# A nanobody against a putative DNA-binding protein from Sphingomonadaceae

The starting design is a nanobody (VHH) that sits against a largely helical surface of a putative DNA-binding protein from Sphingomonadaceae, using its framework as well as its three CDR loops.

Target sequence: MQDWHPQDVRAEIRKRGGTLSSLAKQAGVSKQALGAAIDHRASEPIEHVIADFLDLKPHQIWPSRYNAKGRRIRYRSTRDTQVAA

Starting nanobody: QVQLQESGGGLVQAGGSLRLSCAASAADFSTFRFGWYRQAPGKERAAAAAAYSDGDTTAADSVKGRFTISRDNAKNTVYLQMNSLKPEDTAVYYCAAWTRRPVFQFYWGQGTQVTVSS

The two are predicted to dock like this:
Amino acid sequence: MQDWHPQDVRAEIRKRGGTLSSLAKQAGVSKQALGAAIDHRASEPIEHVIADFLDLKPHQIWPSRYNAKGRRIRYRSTRDTQVAA
Amino acid sequence: QVQLQESGGGLVQAGGSLRLSCAASAADFSTFRFGWYRQAPGKERAAAAAAYSDGDTTAADSVKGRFTISRDNAKNTVYLQMNSLKPEDTAVYYCAAWTRRPVFQFYWGQGTQVTVSS
Repeated sequence: MQDWHPQDVRAEIRKRGGTLSSLAKQAGVSKQALGAAIDHRASEPIEHVIADFLDLKPHQIWPSRYNAKGRRIRYRSTRDTQVAA
Repeated sequence: QVQLQESGGGLVQAGGSLRLSCAASAADFSTFRFGWYRQAPGKERAAAAAAYSDGDTTAADSVKGRFTISRDNAKNTVYLQMNSLKPEDTAVYYCAAWTRRPVFQFYWGQGTQVTVSS
């Protein structure tokens, strides 16, 4: 399973009639905070907002960020990503 | 439409606790997601915690282990239990509600001030 490419997430937001700016404004957060959630797994709550906008579950967009039970994996605050290039 | 009313804010000493409440007027309360956002002085509003209709909750890393969101579908109320409060938790706290059907839409309360003194 592969995470969506960050640009594919952005493109799907646009296909649904949104932009990072409009979604950020609606959800009451900065565009930078939205971008960080897409690019760097910076915020689980924001991942859920994006998924809700796209009418998907977060694990359908970012399978590497969620375990088999659908719970968010918490490794970013202590080290690099658990997925190496 | 949804109307949200926060309560429970106030002044508290560092290390203390507060419980915020958000009363929601919505016909389909159980279908909504709810969250608490906060805006500290000079900062942009940020998500602190969210509760989903399936019972899942999320929290920002800065408050994990200290803040717990819960919802009571029978009382149409959402709570934020805030423990081990720090001066940097000082902010206006906003209740938010959103749904993805029939359209993606957010609703906001008026906010309640939380002030944590050192």

Numbering is sequential along each chain, not by an antibody scheme. In CDR3, Phe104 and Phe106 cover a mostly nonpolar patch formed by target Leu23, Gln26, Ala27, Val49 and Phe53. Binder Arg33, Trp98, Arg100 and Arg101 face an acidic patch, target Asp52 and Asp55. CDR2 rests on target Glu44 and His48, while the framework lies along target Ala27 to Ser30.

All structures here are computed, and every verdict on binding is a prediction from scoring a modeled interface, not a measurement. Each round changes the current lead, the best nanobody so far.

## CDR3 and the acidic patch

What happens when the starting design takes p.Trp98Tyr and p.Gln105Thr, both in CDR3?

The pair is predicted to boost binding, and this variant becomes the current lead. Like the tryptophan, Tyr98 touches and hydrogen-bonds to target Asp52, but it also reaches target Val49. A phenol plausibly suits this boundary, offering a hydroxyl to the acid and a ring to the valine. Position 105 only grazes target Gln26 before and after, though its share of the gain is unknown.

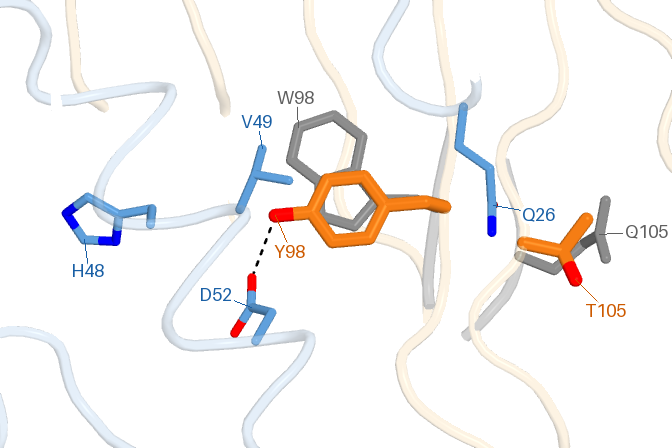
The changes p.Trp98Tyr and p.Gln105Thr, old side chains gray and new ones orange, with target Gln26, His48, Val49 and Asp52 in blue. Throughout, dashed lines are the polar contacts of just the one model drawn; only those that persist from model to model count as bonds in the text.

How does the design fare with p.Ala59Phe in CDR2 and p.Arg100Trp in CDR3?

It is far inferior by the score, and neither change is kept. Arg100 lies against target Asp52 and forms a salt bridge with Asp55, which neutral tryptophan cannot do. Ala59 only brushes target Pro45, where a large ring may not fit. The variant has no reliable modeled pose, so both explanations are inferences.

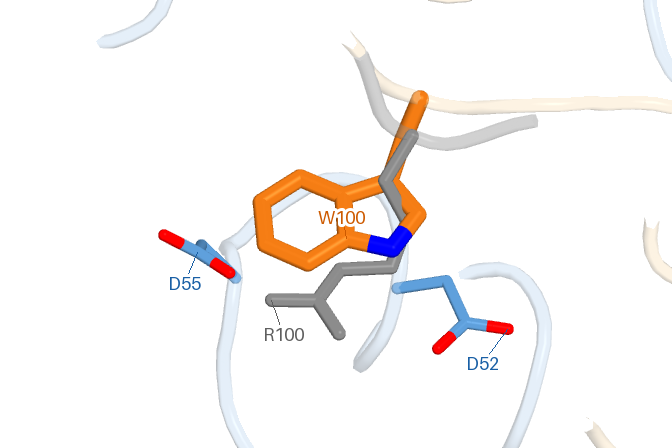
The change p.Arg100Trp, laid onto the earlier pose beside target Asp52 and Asp55.

What follows from p.Thr57Ile in CDR2 together with p.Phe104Tyr in CDR3?

Predicted binding is greatly diminished, so the current lead stands. Thr57 has no stable target contact, whereas Phe104 nestles among target Leu23, Gln26, Asp52 and Phe53. An added hydroxyl may be costly to bury there, although the variant cannot be placed well enough to tell.

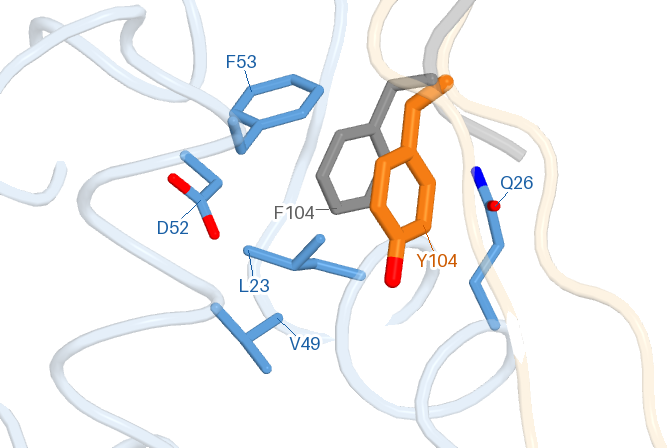
The change p.Phe104Tyr, overlaid on the earlier pose among target Leu23, Gln26, Val49, Asp52 and Phe53.

Within CDR3, what is the effect of p.Arg101Gly with p.Thr105Gln?

The result is inferior by the score and is dropped. Glycine gives up the salt bridge from Arg101 to target Asp55 and may loosen the loop, while position 105 still just grazes target Gln26. Binder Lys64 also comes near the similarly charged target Arg72, at an unknown cost.

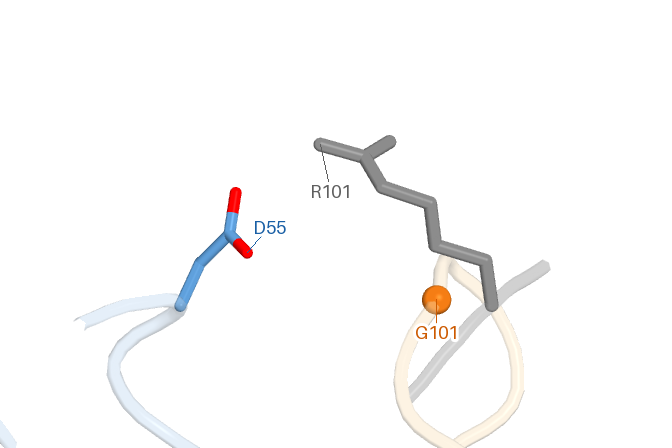
The change p.Arg101Gly beside target Asp55.

What comes of pairing p.Arg33Asn in CDR1 with p.Tyr98Trp?

Together they are predicted to diminish binding, and the current lead stays. Asparagine cannot keep the salt bridge from Arg33 to target Asp52, and tryptophan replaces a tyrosine that touches both that acid and target Val49. No dependable pose emerges, so the loss cannot be assigned to either change.

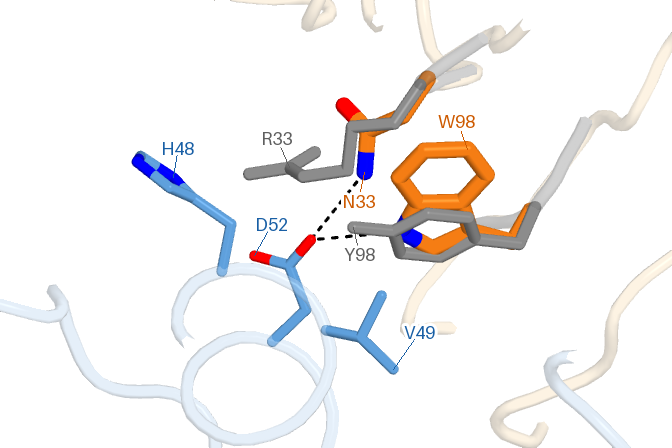
The changes p.Tyr98Trp and p.Arg33Asn near target His48, Val49 and Asp52.

## CDR3 and the nonpolar patch

How do p.Arg100Tyr and p.Phe106Ile compare with the current lead?

They give a far inferior design by the score. Tyrosine removes the charge that pairs with target Asp55. Phe106 spreads over target Gln26, Ala27 and Val49, with a backbone hydrogen bond to Gln26, and branched isoleucine may cover that surface less well. The model finds no convincing placement, and both changes are discarded.

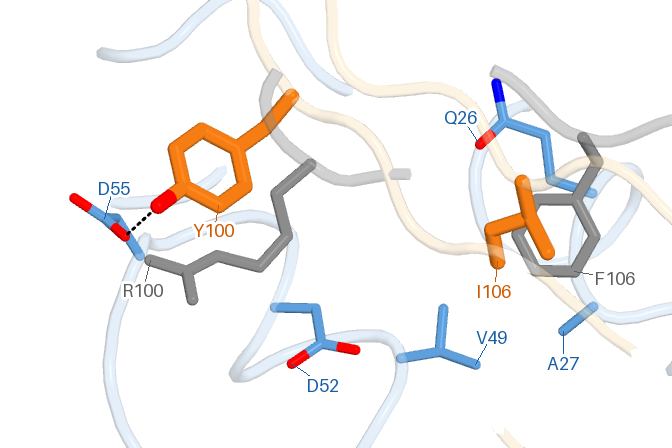
The changes p.Arg100Tyr and p.Phe106Ile with target Gln26, Ala27, Val49, Asp52 and Asp55.

What if p.Tyr98Trp comes with p.Phe104Leu?

Binding is predicted to diminish, so Tyr98 and Phe104 remain. Leucine is hydrophobic but offers less surface to target Leu23 and Phe53, and tryptophan may alter the fit at target Val49 and Asp52. With the pose uncertain, either could be responsible.

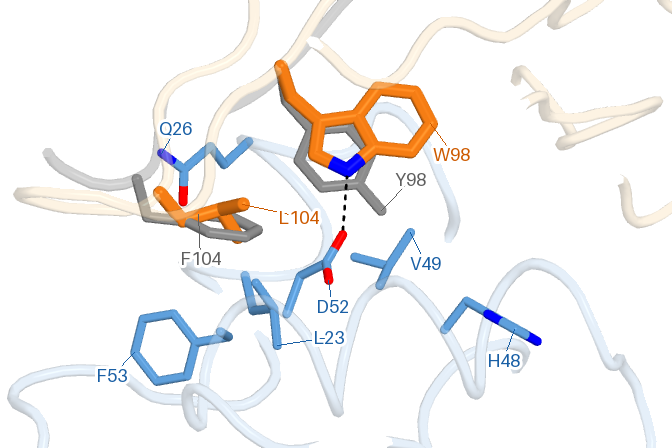
The changes p.Phe104Leu and p.Tyr98Trp among target Leu23, Val49, Asp52 and Phe53.

Where do p.Arg33Tyr, p.Phe104Val and p.Phe106Tyr leave the design?

By the score it is far inferior, and it is set aside. The round removes a salt bridge to target Asp52, shrinks the side chain against target Leu23 and Phe53, and adds a hydroxyl to the ring over target Ala27 and Val49. No trustworthy pose is available to separate these effects.

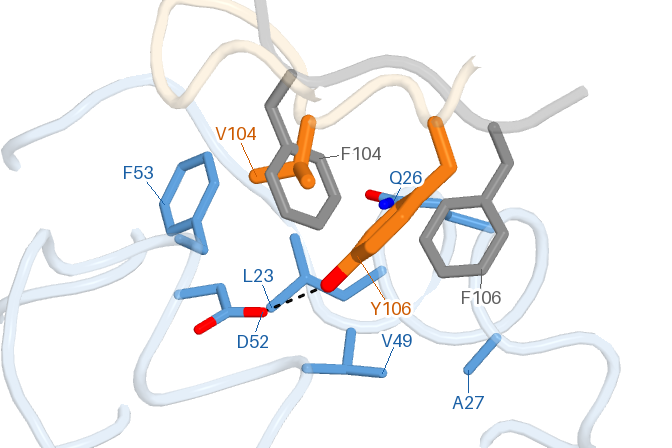
The changes p.Phe104Val and p.Phe106Tyr facing target Leu23, Gln26, Ala27, Val49 and Phe53.

And what of p.Phe104Thr with p.Phe106Tyr?

This pair is predicted to diminish binding sharply and is not retained. Arg33 is intact this time, so replacing the two phenylalanines is enough to leave the pose unresolved. Small, polar threonine is probably a poor substitute for a ring against target Leu23 and Phe53.

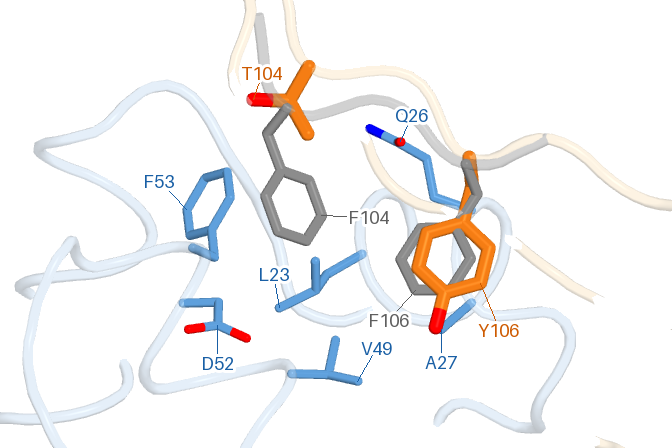
The changes p.Phe104Thr and p.Phe106Tyr, set on the earlier pose by target Leu23, Gln26, Ala27, Val49 and Phe53.

What results when p.Tyr98Trp joins p.Arg101Gly?

The variant is far inferior by the score, leaving the current lead in place. It forfeits the salt bridge to target Asp55 along with the tyrosine at target Val49 and Asp52, and has no clear pose. Since Trp98 fits in the starting design, an accumulation of losses seems likelier than a simple clash.

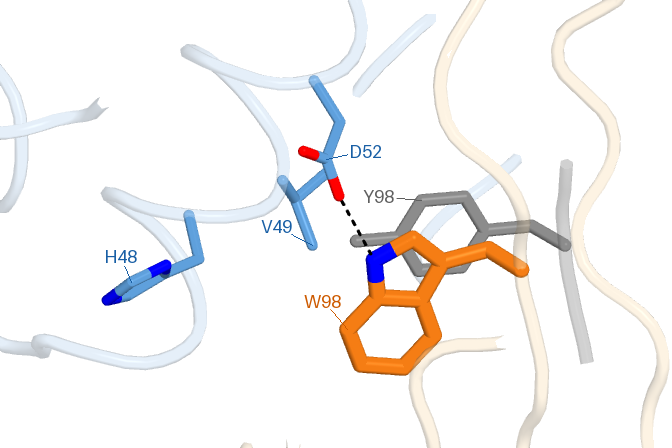
The change p.Tyr98Trp next to target His48, Val49 and Asp52.

How does the interface respond to p.Ala59Leu, p.Phe104Met and p.Phe106Glu?

Predicted binding diminishes steeply, and none is carried forward. Glutamate would bring a charge onto nonpolar target Ala27 and Val49, methionine replaces a rigid ring at target Phe53, and leucine adds bulk near target Pro45. Burying the charge looks costly, but the new contacts cannot be modeled reliably.

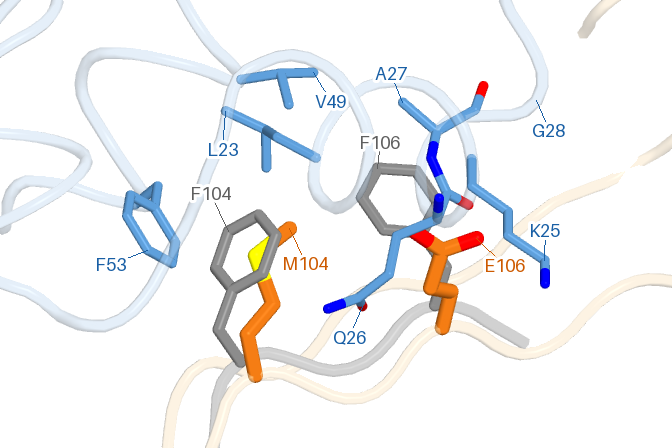
The changes p.Phe104Met and p.Phe106Glu, laid onto the earlier pose with target Leu23, Gln26, Ala27, Val49 and Phe53.

## CDR1, CDR2 and the helix from target Glu44 to Phe53

What do p.Phe32Tyr in CDR1 and p.Thr58Ser in CDR2 bring?

They are predicted to boost binding greatly, and both enter the current lead. Thr58 rests on target Glu44 and His48, whereas Ser58 rests on target Glu44 and Pro45. Losing a methyl group may let CDR2 settle differently against the helix. Position 32 has no lasting target contact in either form, and the contacts alone do not explain so large a gain.

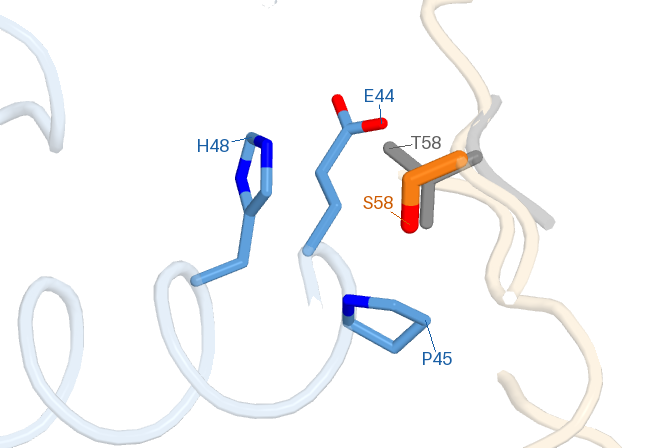
The change p.Thr58Ser beside target Glu44, Pro45 and His48.

On this background, what happens with p.Arg33Asn and p.Phe34Met in CDR1, plus p.Tyr98Trp?

The trio is inferior by the score and is not adopted. Asn33 exchanges the salt bridge to target Asp52 for a hydrogen bond. Trp98 touches target Val49 and hydrogen-bonds to Asp52, but loses the tyrosine's close packing against that acid. Position 34 stays off the target, and binder Arg100 nears the positive target Arg16. A looser hold on Asp52 is one possible reason.

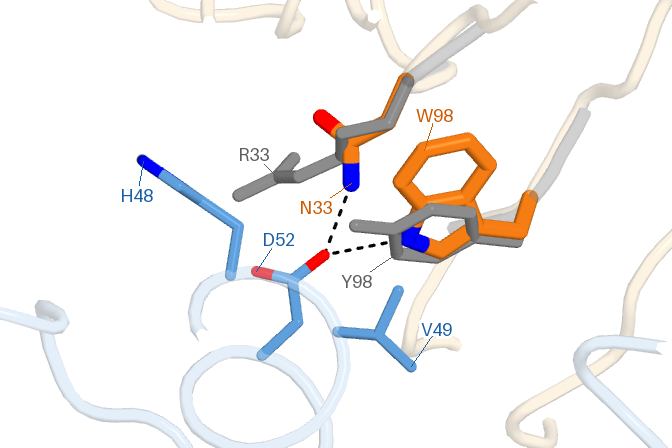
The changes p.Tyr98Trp and p.Arg33Asn around target His48, Val49 and Asp52.

What is the outcome of p.Ser58His with p.Phe106Val?

Binding is predicted to diminish greatly, so both are dropped. Histidine may crowd target Glu44 and Pro45, where serine fits, and valine is probably too short to span target Gln26, Ala27 and Val49. The variant's position on the target is uncertain.

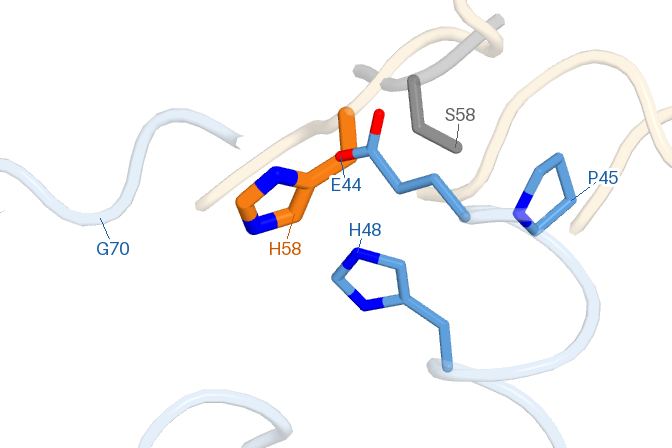
The change p.Ser58His near target Glu44, Pro45, His48 and Gly70.

How does a round with p.Arg33Lys in CDR1 and p.Val103Pro in CDR3 turn out?

It is far inferior by the score, and the current lead holds. Lysine keeps the charge facing target Asp52, and Val103 makes no consistent contact, so the contacts offer little explanation. Proline might distort the backbone just before binder Phe104, but there is no reliable pose to check.

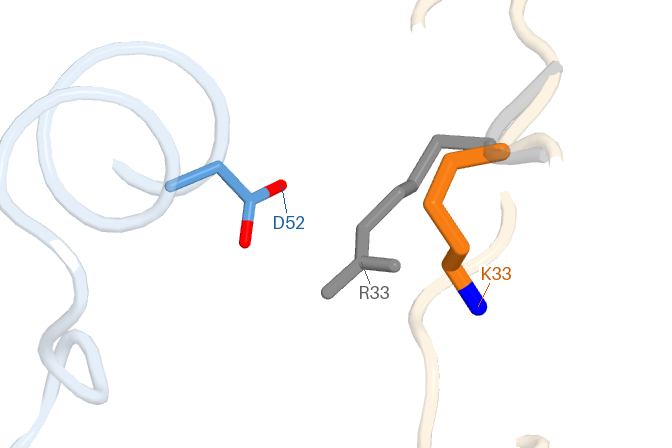
The change p.Arg33Lys, overlaid on the earlier pose next to target Asp52.

What about p.Arg33Asn, p.Asp56Ser and p.Arg100Lys, one in each CDR?

This design is superior by the score and becomes the current lead. Asn33 hydrogen-bonds to target Asp52 in place of the salt bridge, while Lys100 preserves both the contact with Asp52 and the salt bridge to target Asp55. Position 56 has no regular contact, though removing its negative charge might help near an acidic surface. Asn33 also appears in two inferior variants, both with Trp98, so its own contribution remains unclear.

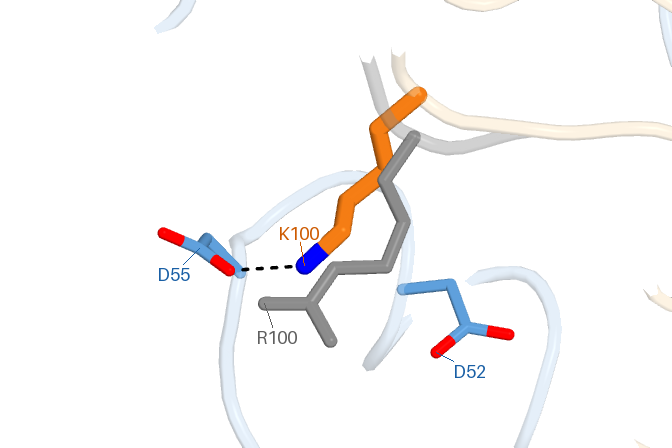
The change p.Arg100Lys with target Asp52 and Asp55.

## The rings around target Val49

What follows from p.Thr57Val, p.Tyr98Arg and p.Phe106Gln?

They are predicted to diminish binding sharply and are left behind. Thr57 only skims target Glu44, but Tyr98 and Phe106 both lean on target Val49. Arginine could in principle pair with target Asp52, yet no firm pose emerges, suggesting that charge does not compensate for losing both rings.

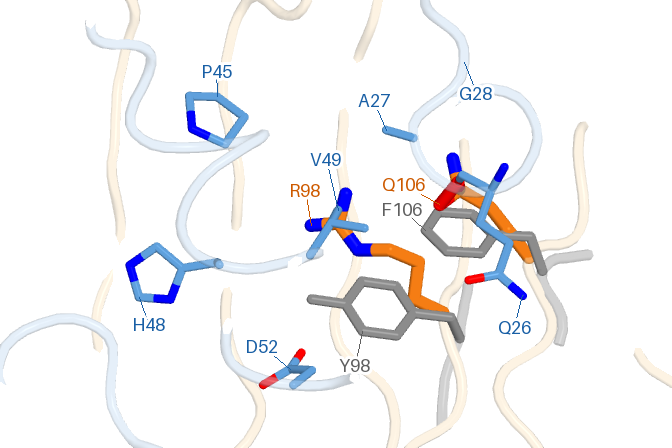
The changes p.Tyr98Arg and p.Phe106Gln among target Gln26, Ala27, His48, Val49 and Asp52.

How do p.Ala59Arg, p.Tyr98Phe and p.Phe104His fare?

The score marks the combination as far inferior, and it is discarded. Phenylalanine lacks the hydroxyl that Tyr98 can offer target Asp52, histidine brings polarity to target Leu23 and Phe53, and arginine adds bulk where Ala59 brushes target Glu44 and Pro45. Without a dependable pose, any of these could matter.

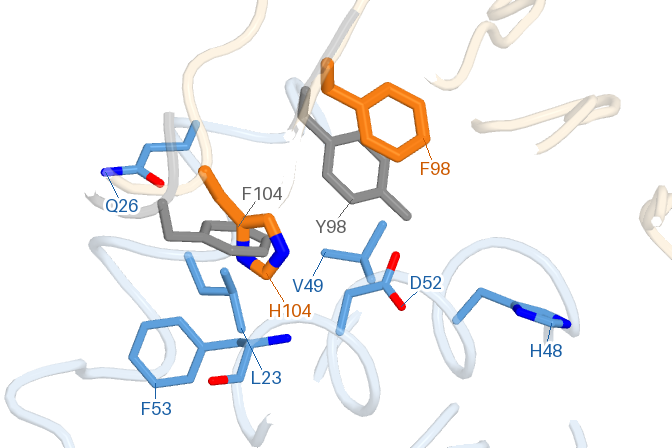
The changes p.Phe104His and p.Tyr98Phe with target Leu23, Val49, Asp52 and Phe53.

What does p.Tyr98Glu do alongside p.Phe106Gln?

The pair is predicted to diminish binding greatly, and the current lead is unchanged. Glutamate would face the like charge of target Asp52, and glutamine removes the ring covering target Ala27 and Val49. Repulsion and lost packing are plausible causes, although the variant cannot be placed with confidence.

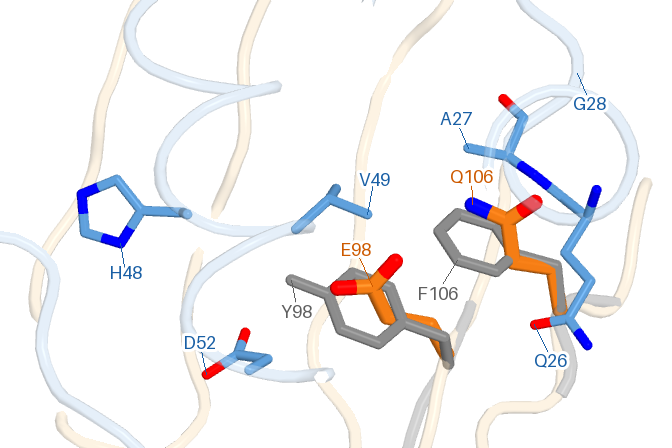
The changes p.Tyr98Glu and p.Phe106Gln, set on the earlier pose by target Gln26, Ala27, Val49 and Asp52.

## The whole interface

The best design overall carries p.Phe32Tyr, p.Arg33Asn, p.Asp56Ser, p.Thr58Ser, p.Trp98Tyr, p.Arg100Lys and p.Gln105Thr. It is far superior to the start by the score, and its interface is modeled with confidence.

Final nanobody: QVQLQESGGGLVQAGGSLRLSCAASAADFSTYNFGWYRQAPGKERAAAAAAYSDGSTSAADSVKGRFTISRDNAKNTVYLQMNSLKPEDTAVYYCAAYTKRPVFTFYWGQGTQVTVSS

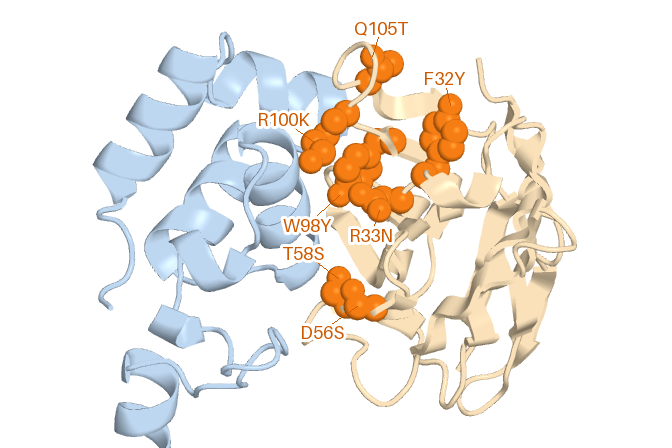
The final complex, with the target pale blue, the binder pale orange and side chains that differ from the start as orange spheres.

On the nonpolar patch, the predictions favor two plain aromatic rings: Phe104 against target Leu23 and Phe53, and Phe106 over target Gln26, Ala27 and Val49. Every variant replacing either is inferior by the score, though each also carries another change.

At the acidic patch, they favor hydrogen-bond donors and a positive charge. Tyr98 spans target Val49 and Asp52, lysine or arginine at 100 pairs with target Asp55, and position 33 can meet target Asp52 with arginine or, in some combinations, asparagine. Both variants with glycine at 101 lose ground, although the salt bridge from Arg101 is absent in the final model.

Near target Glu44 and Pro45, they favor a small serine at 58, introduced together with Tyr32. The framework completes the interface: binder Tyr37, Glu44, Arg45 and Trp108 line target Ala27 to Ser30, Ala47 touches target Pro45 and Ile46, and Lys64 pairs with target Glu44.

Allowing for changes tested only in combination, the predictions argue against smaller or more polar side chains at 104 and 106, charge at 98, neutral aromatics at 100, bulk at 58 or 59, and proline at 103.